The target is the probable molybdenum cofactor guanylyltransferase from Methanosarcinaceae.

Target sequence: MRESVIFNAGIVGTMPRSALILAGGKGKRFGYKEKALIEIEGTPVISRIINTLEPLVDEIIISLRDKHQYNLLARLTGELPTAFDEYEGVGPLAGILAGLKTASYEYIFVTACDMPFPDPKIVELLFSRSQGHDCALIKRKNGSYEPLCAVYRTCLLIPLIEKSMRDNRYFILSPVFEMNDMVEVDIAEIEKIDPSLACLQNINTLDDLRAVRNDFTGS

Starting binder sequence: MREFNEKEKAEVAILTKKAIEAFERRYGRKATDAEKEELYSEMQFFYRHMGYEGVLAQIHEYFK

Modelled complex:
Amino acid sequence: MRESVIFNAGIVGTMPRSALILAGGKGKRFGYKEKALIEIEGTPVISRIINTLEPLVDEIIISLRDKHQYNLLARLTGELPTAFDEYEGVGPLAGILAGLKTASYEYIFVTACDMPFPDPKIVELLFSRSQGHDCALIKRKNGSYEPLCAVYRTCLLIPLIEKSMRDNRYFILSPVFEMNDMVEVDIAEIEKIDPSLACLQNINTLDDLRAVRNDFTGS
Amino acid sequence: MREFNEKEKAEVAILTKKAIEAFERRYGRKATDAEKEELYSEMQFFYRHMGYEGVLAQIHEYFK
Repeated sequence: MRESVIFNAGIVGTMPRSALILAGGKGKRFGYKEKALIEIEGTPVISRIINTLEPLVDEIIISLRDKHQYNLLARLTGELPTAFDEYEGVGPLAGILAGLKTASYEYIFVTACDMPFPDPKIVELLFSRSQGHDCALIKRKNGSYEPLCAVYRTCLLIPLIEKSMRDNRYFILSPVFEMNDMVEVDIAEIEKIDPSLACLQNINTLDDLRAVRNDFTGS
Repeated sequence: MREFNEKEKAEVAILTKKAIEAFERRYGRKATDAEKEELYSEMQFFYRHMGYEGVLAQIHEYFK
């Protein structure tokens, strides 16, 4: 029974998929409120992200700071796998690493709670483009990349993050730029799917939240 | 570009200063000399991939 379910979960023409939601960041510019619990249209942002990703992937992993945060979010995250960032250093790499080590599948979509509008078509595009490659990242017109809306090959990224942490590097792009076979997805392709670029929108301040709420109600 | 010309050196220096300032705002403390050296190393690495405007935007995204 269990083994036949595992074999049948390999749906025709698809590889199994992981997603990682980074929820461990503190809401300093929100007065240290829990960013994952901020509501948009009555829905906590972490629930919005989970609900969008659930039909697209075979597992969702939540990366959290600690057990205190887990207890705050448990009603919303339920039985989803949780990874704890027990490292108190600077930067997000330890939290990503903990989530990657929990992941079961070859390719993982990585996102964060401050990006509350993942787009199913864009997530699908990124998985498709990453297949057979090391990762797929969106490249903006100004030459920057979005590493927290991207698909990575898990087994290749883990040792690169470990190296970056030993070298005291802080930026997500440091280990990512060490991957040899990165697929760049031009932002023009994203704009064809969603001209508003909502999937790349960050919410870090009250002004960001107000801008999002204005767009949601009056656009 | 293995060696930076004088314009590129100046741009990397500006980016490194901005990265240090953003780091210190984010973490509420002065960066150590080791942290400054690593930020400089990362700014050089990113500059080769993204150029001045790309790295500047990346600093804003990372520390916002």

Every structure here is predicted, and every outcome is computed from the modelled interface rather than measured.

## Round 1: position 38

Q: The starting binder is our reference. Its E38, in helix 2, lies against target N168, R169 and Y170 and forms a salt bridge with R169. What does E38->N do?

A: The replacement is computed to be favorable and enters the reference. N38 gives up the salt bridge, stays against N168 and Y170, and hydrogen bonds to Y170. A shorter, neutral amide may fit this loop more comfortably.

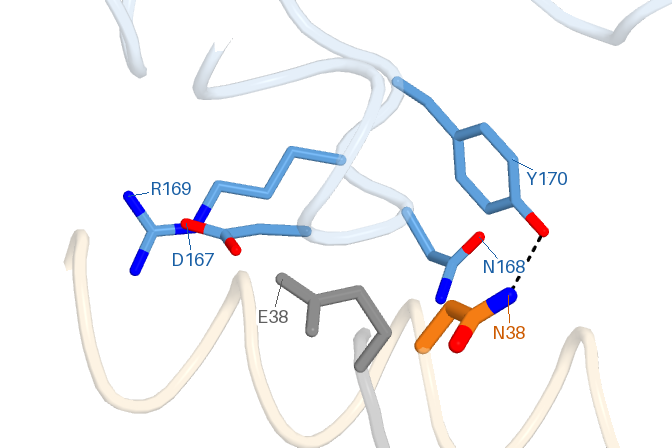
E38->N, with the old side chain in gray, the new one in orange, and target D167, N168, R169 and Y170 in blue. In every panel, a dashed line is a polar contact in that particular model; the text goes by what most predictions agree on, which may be fewer bonds.

## Round 2: positions 27 and 35

Q: Binder Y27, in helix 1, rests on target V90, while binder E35 only grazes V90 and Y170. How does Y27->F + E35->Y fare?

A: This pair is computed to be unfavorable, so the reference stands. Neither new ring finds a lasting contact, and binder N38 loses its hydrogen bond to Y170. Those losses may explain the result, though either replacement could be responsible.

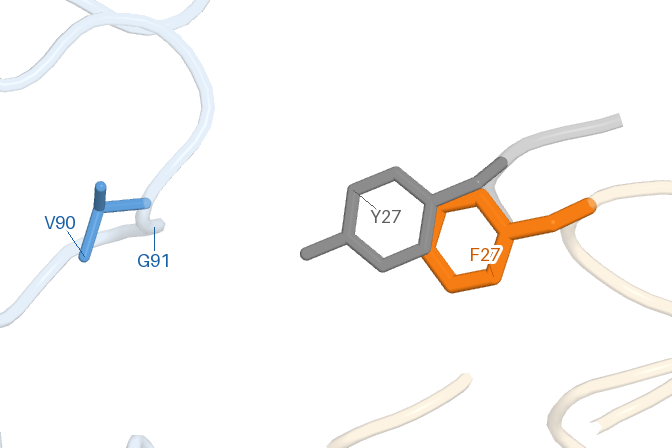
Y27->F beside target V90 and G91.

## Round 3: positions 57, 62 and 63

Q: In binder helix 3, A57 touches target N142 and F63 touches target F171. Binder Y62 lies against F171, I172 and L173, hydrogen bonding to the L173 backbone. What follows from A57->Y + Y62->H + F63->Y?

A: The combination is computed to be favorable, and all three carry forward. Y57 reaches target R140 and S144 and hydrogen bonds to E146, H62 meets Y170 and F171, and Y63 stays on F171. Tyrosine's longer reach at 57 plausibly helps, but its share is not isolated.

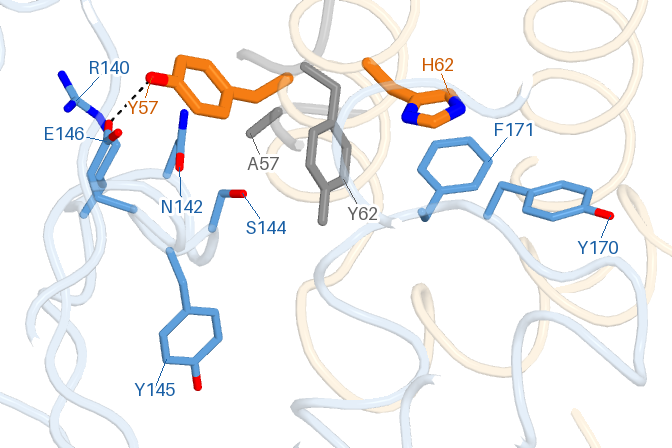
Y62->H and A57->Y among target R140, S144, E146, Y170 and F171.

## Round 4: position 54

Q: Binder G54, in helix 3, uses its backbone to hydrogen bond with target S144 and the backbone of N142. What happens with G54->N?

A: It is computed to be strongly unfavorable and is dropped. N54 only brushes target N142, G143 and S144, and binder M50 loses contact with G143, S144 and Y145. A side chain here probably obstructs the close approach that glycine allows.

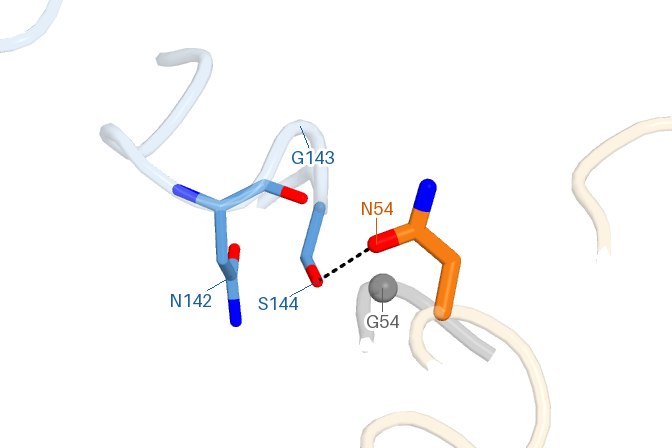
G54->N next to target N142, G143 and S144.

## Round 5: position 42

Q: Binder E42, in helix 2, sits against target R169 and F171 and hydrogen bonds to S174. What would you expect from E42->W?

A: Tryptophan is computed to be unfavorable by a wide margin, leaving the reference unchanged. W42 touches R169 and S174 but lacks the hydrogen bond, and both it and binder M43 are now off F171. The large ring may be too bulky for this spot.

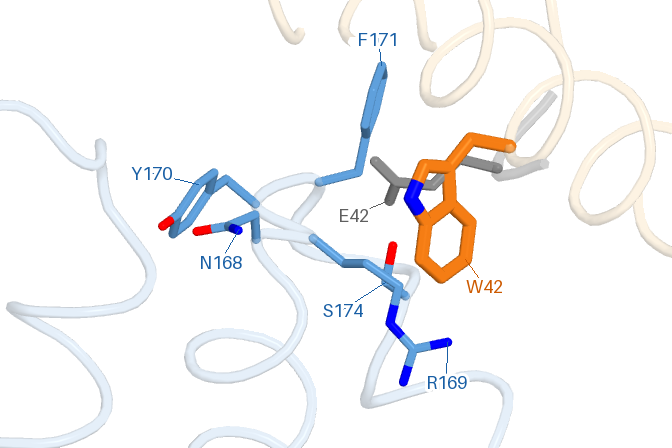
E42->W with target R169, Y170, F171 and S174.

## Round 6: positions 27, 42 and 57

Q: Binder Y27 now hydrogen bonds to the backbone of target G89. Binder E42 contacts target R169, F171 and S174, and binder Y57 contacts target R140, S144 and E146. Where does Y27->L + E42->L + Y57->T lead?

A: Together they are computed to be unfavorable, and none is kept. L27 has no stable partner, and L42 retains R169 and F171 without the S174 bond. T57 touches S144 and hydrogen bonds to target N142 but misses R140 and E146. Its shorter reach is one possible cost among several.

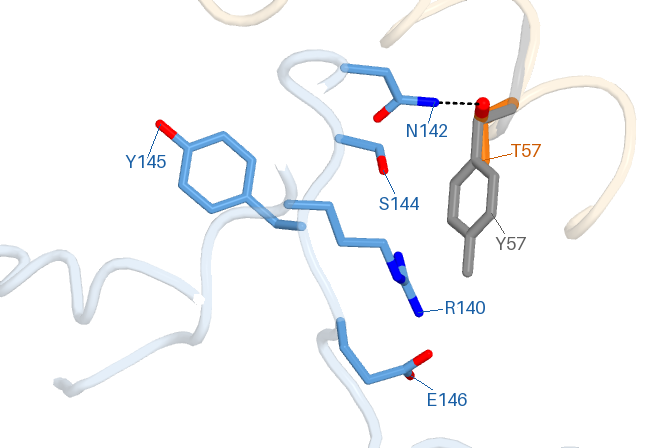
Y57->T facing target R140, N142, S144 and E146.

## Round 7: positions 38 and 43

Q: In the present reference, binder N38 only skims target D167 and N168, and binder M43 leans on target F171. What about N38->D + M43->V?

A: The result is computed to be highly unfavorable, so the pair is set aside. D38 makes only faint contact with target N168 and Y170, V43 hardly reaches F171, and binder Y63 loses that ring too. Thinner packing around F171 may matter, as may placing an acid near D167.

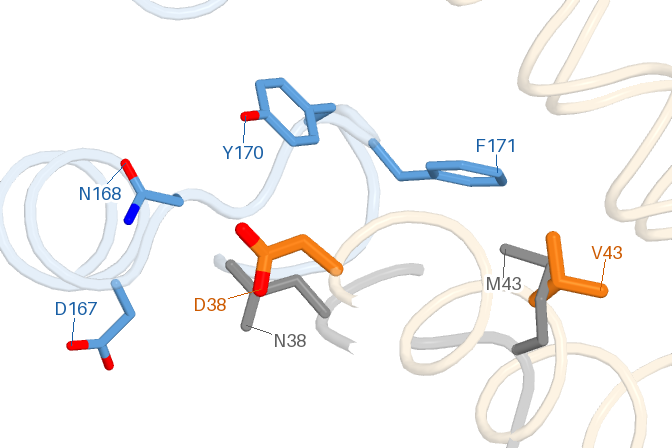
N38->D + M43->V near target D167, N168, Y170 and F171.

## Round 8: positions 27 and 63

Q: Binder Y27 bonds to the target G89 backbone, and binder Y63 rests against target F171. How does Y27->F + Y63->R compare?

A: Against the reference, it is computed to be unfavorable and goes no further. F27, with no hydroxyl to donate a hydrogen bond, settles against target Y170. R63 leaves F171 and scarcely meets target N204. Losing the aromatic contact or the backbone bond could account for this.

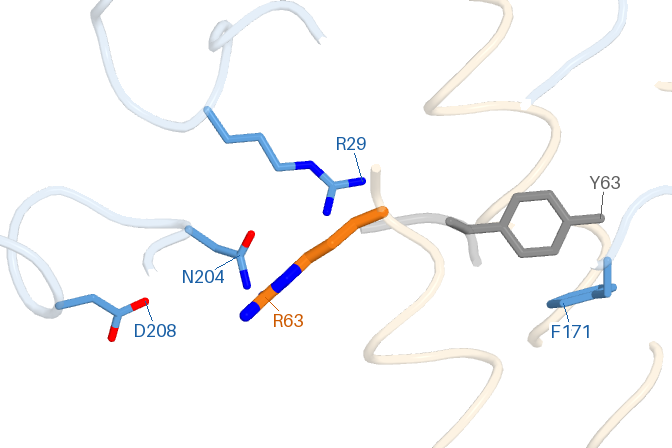
Y63->R with target R29, F171, N204 and D208.

## Round 9: positions 26 and 45

Q: Binder R26 has no consistent target partner, while binder F45 lies against F177 on a target helix. What comes of R26->D + F45->W?

A: The reference stays, because this pair is computed to be unfavorable. W45 spreads across target R169, S174, F177 and E178, and the D26 backbone bonds to target K28. Meanwhile binder G54, Y57 and Q58 lose hydrogen bonds to target S144 or E146. Broader contact in one place seems to cost polar contacts elsewhere.

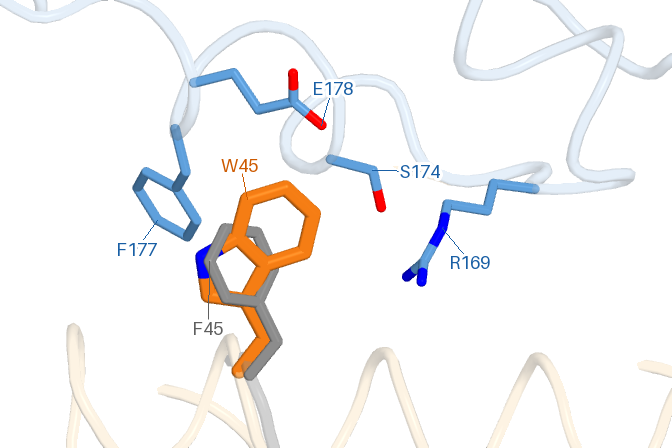
F45->W against target R169, S174, F177 and E178.

## Round 10: position 54

Q: Return to binder G54 and its backbone hydrogen bonds with target N142 and S144. What does G54->H bring?

A: Histidine is computed to be very unfavorable, and glycine remains. H54 bonds to the N142 backbone and touches N142 and G143, but the S144 bond disappears and binder M50 again loses target G143, S144 and Y145. As with asparagine, the added bulk probably keeps this loop from seating.

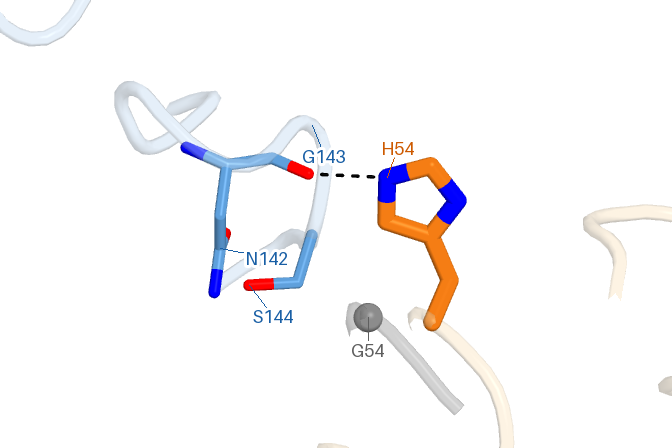
G54->H alongside target N142, G143 and S144.

## Round 11: positions 57 and 64

Q: Binder Y57 lies against target R140 and S144 and bonds to E146. The binder's terminal K64 forms a salt bridge with target D114 and touches N204. Which way does Y57->E + K64->R go?

A: It is computed to be unfavorable and is not retained. R64 preserves the lysine's contacts and adds target N202, whereas E57 keeps only S144. Position 57 is the likelier cause, since an acid suits neighboring E146 poorly, but the two are not tested separately.

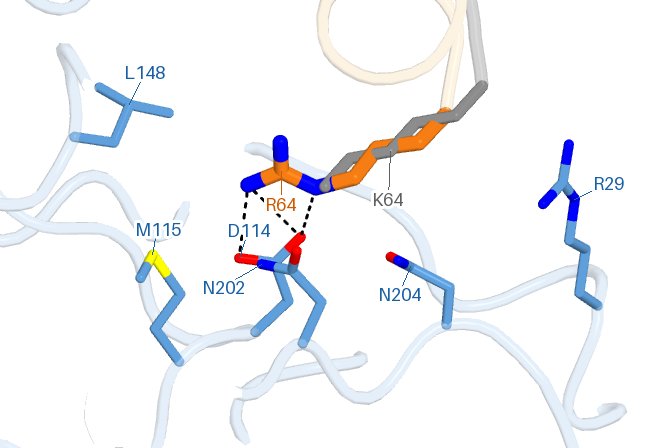
K64->R among target R29, D114, N202 and N204.

## Round 12: positions 54 and 58

Q: Binder G54 bonds to target N142 and S144. A turn away, binder Q58 hydrogen bonds to target S144 and the Y145 backbone and touches L173. What is your prediction for G54->S + Q58->H?

A: This variant is computed to be strongly unfavorable and is discarded. S54 bonds to the N142 and S144 backbones, and H58 keeps Y145 and L173 but loses S144. Binder M50 once more comes away from target G143 and S144, suggesting that even serine crowds the loop, although H58 may contribute.

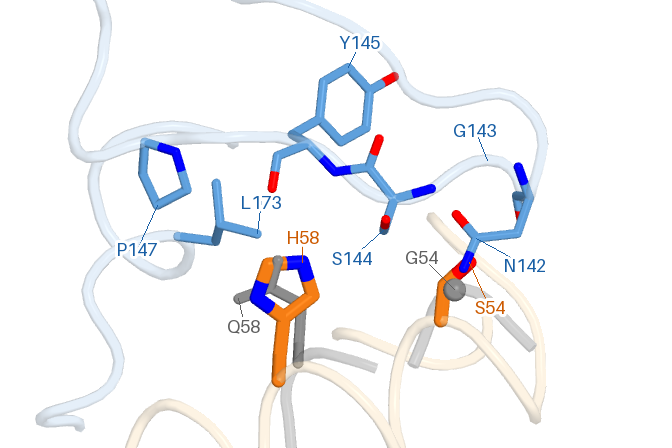
G54->S + Q58->H with target N142, G143, S144, Y145 and L173.

## Round 13: positions 46, 50 and 62

Q: Binder F46 covers target F171, L173, S174 and F177; binder M50 spans target G143 to Y145, L173 and F177; and binder H62 meets target Y170 and F171. What does F46->M + M50->S + H62->L do?

A: The set is computed to be unfavorable, so the reference holds. M46 keeps only F171, S50 makes just glancing contacts, and L62 touches target P92 and F171. The new side chains at 46 and 50 probably leave the hydrophobic surface of L173 and F177 poorly covered.

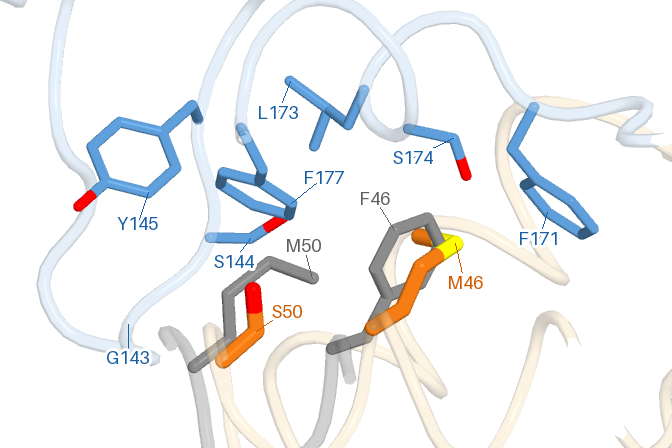
F46->M and M50->S opposite target Y145, F171, L173, S174 and F177.

## Round 14: positions 42 and 49

Q: Binder E42 touches target R169 and F171 and bonds to S174, while binder H49 rests on target F177. How does E42->L + H49->K turn out?

A: The pair is computed to be favorable and joins the reference. L42 keeps R169 and F171, K49 stays on F177, and binder N38 gains hydrogen bonds to R169 and the target N168 backbone. Leucine may suit the F171 ring well enough to offset the lost S174 bond. Yet L42 also appears in the unfavorable combination of round 6, and neither replacement can take the credit alone.

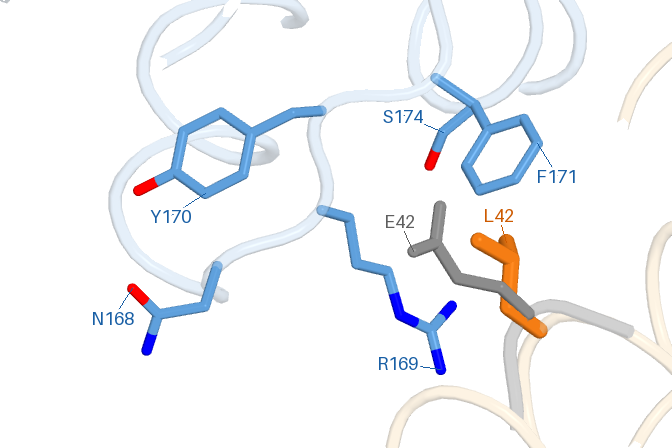
E42->L beside target N168, R169, F171 and S174.

## Round 15: positions 45, 50 and 57

Q: Binder F45 and M50 share target F177, with M50 also reaching G143 to Y145 and L173. Binder Y57 now hydrogen bonds to target R140 and E146 and touches S144. What results from F45->L + M50->L + Y57->S?

A: These replacements are computed to be unfavorable together and are left out. L45 loses F177, L50 retains only Y145 and F177, and S57 trades the tyrosine's partners for a bond to target N142. Shorter reach at any of these positions could explain the outcome.

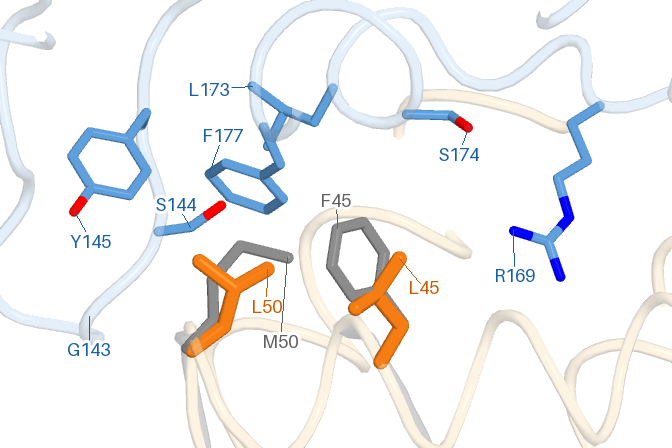
F45->L and M50->L near target G143, S144, Y145, L173 and F177.

## What the predictions favor

The best design overall is the reference from round 14, carrying E38->N + E42->L + H49->K + A57->Y + Y62->H + F63->Y. It is computed to be far more favorable than the start, and its interface is predicted with confidence.

Final binder sequence: MREFNEKEKAEVAILTKKAIEAFERRYGRKATDAEKENLYSLMQFFYRKMGYEGVLYQIHEHYK

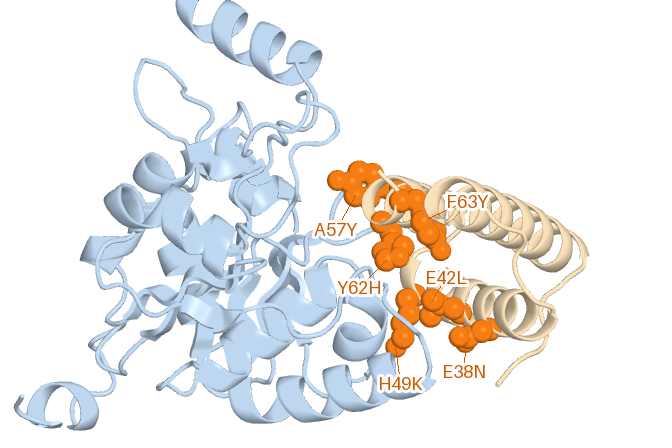
The whole final complex, with the target in pale blue, the binder in pale orange and the side chains that differ from the start as orange spheres.

Binder helices 2 and 3 carry the modelled interface. The predictions favor hydrophobic cover over target F171, L173 and F177, supplied by binder L42, the rings of F45 and F46, and the long, flexible M50. Binder K49 flanks F177, while the rings of binder H62 and Y63 meet F171.

Around that patch, they favor well-placed polar groups on the binder: a neutral amide at 38 for target D167 to R169, tyrosine at 57 for target R140 and E146, glutamine at 58 for target S144 and Y145, and a positive charge at 64 for target D114. Many of these preferences rest on combined replacements and remain tentative.

The clearest predicted preference is glycine at binder position 54, where the backbone meets the target's N142 to S144 loop. The predictions argue against adding a side chain there, against tryptophan at 42, and, less directly, against shortening the residues that cover the hydrophobic patch.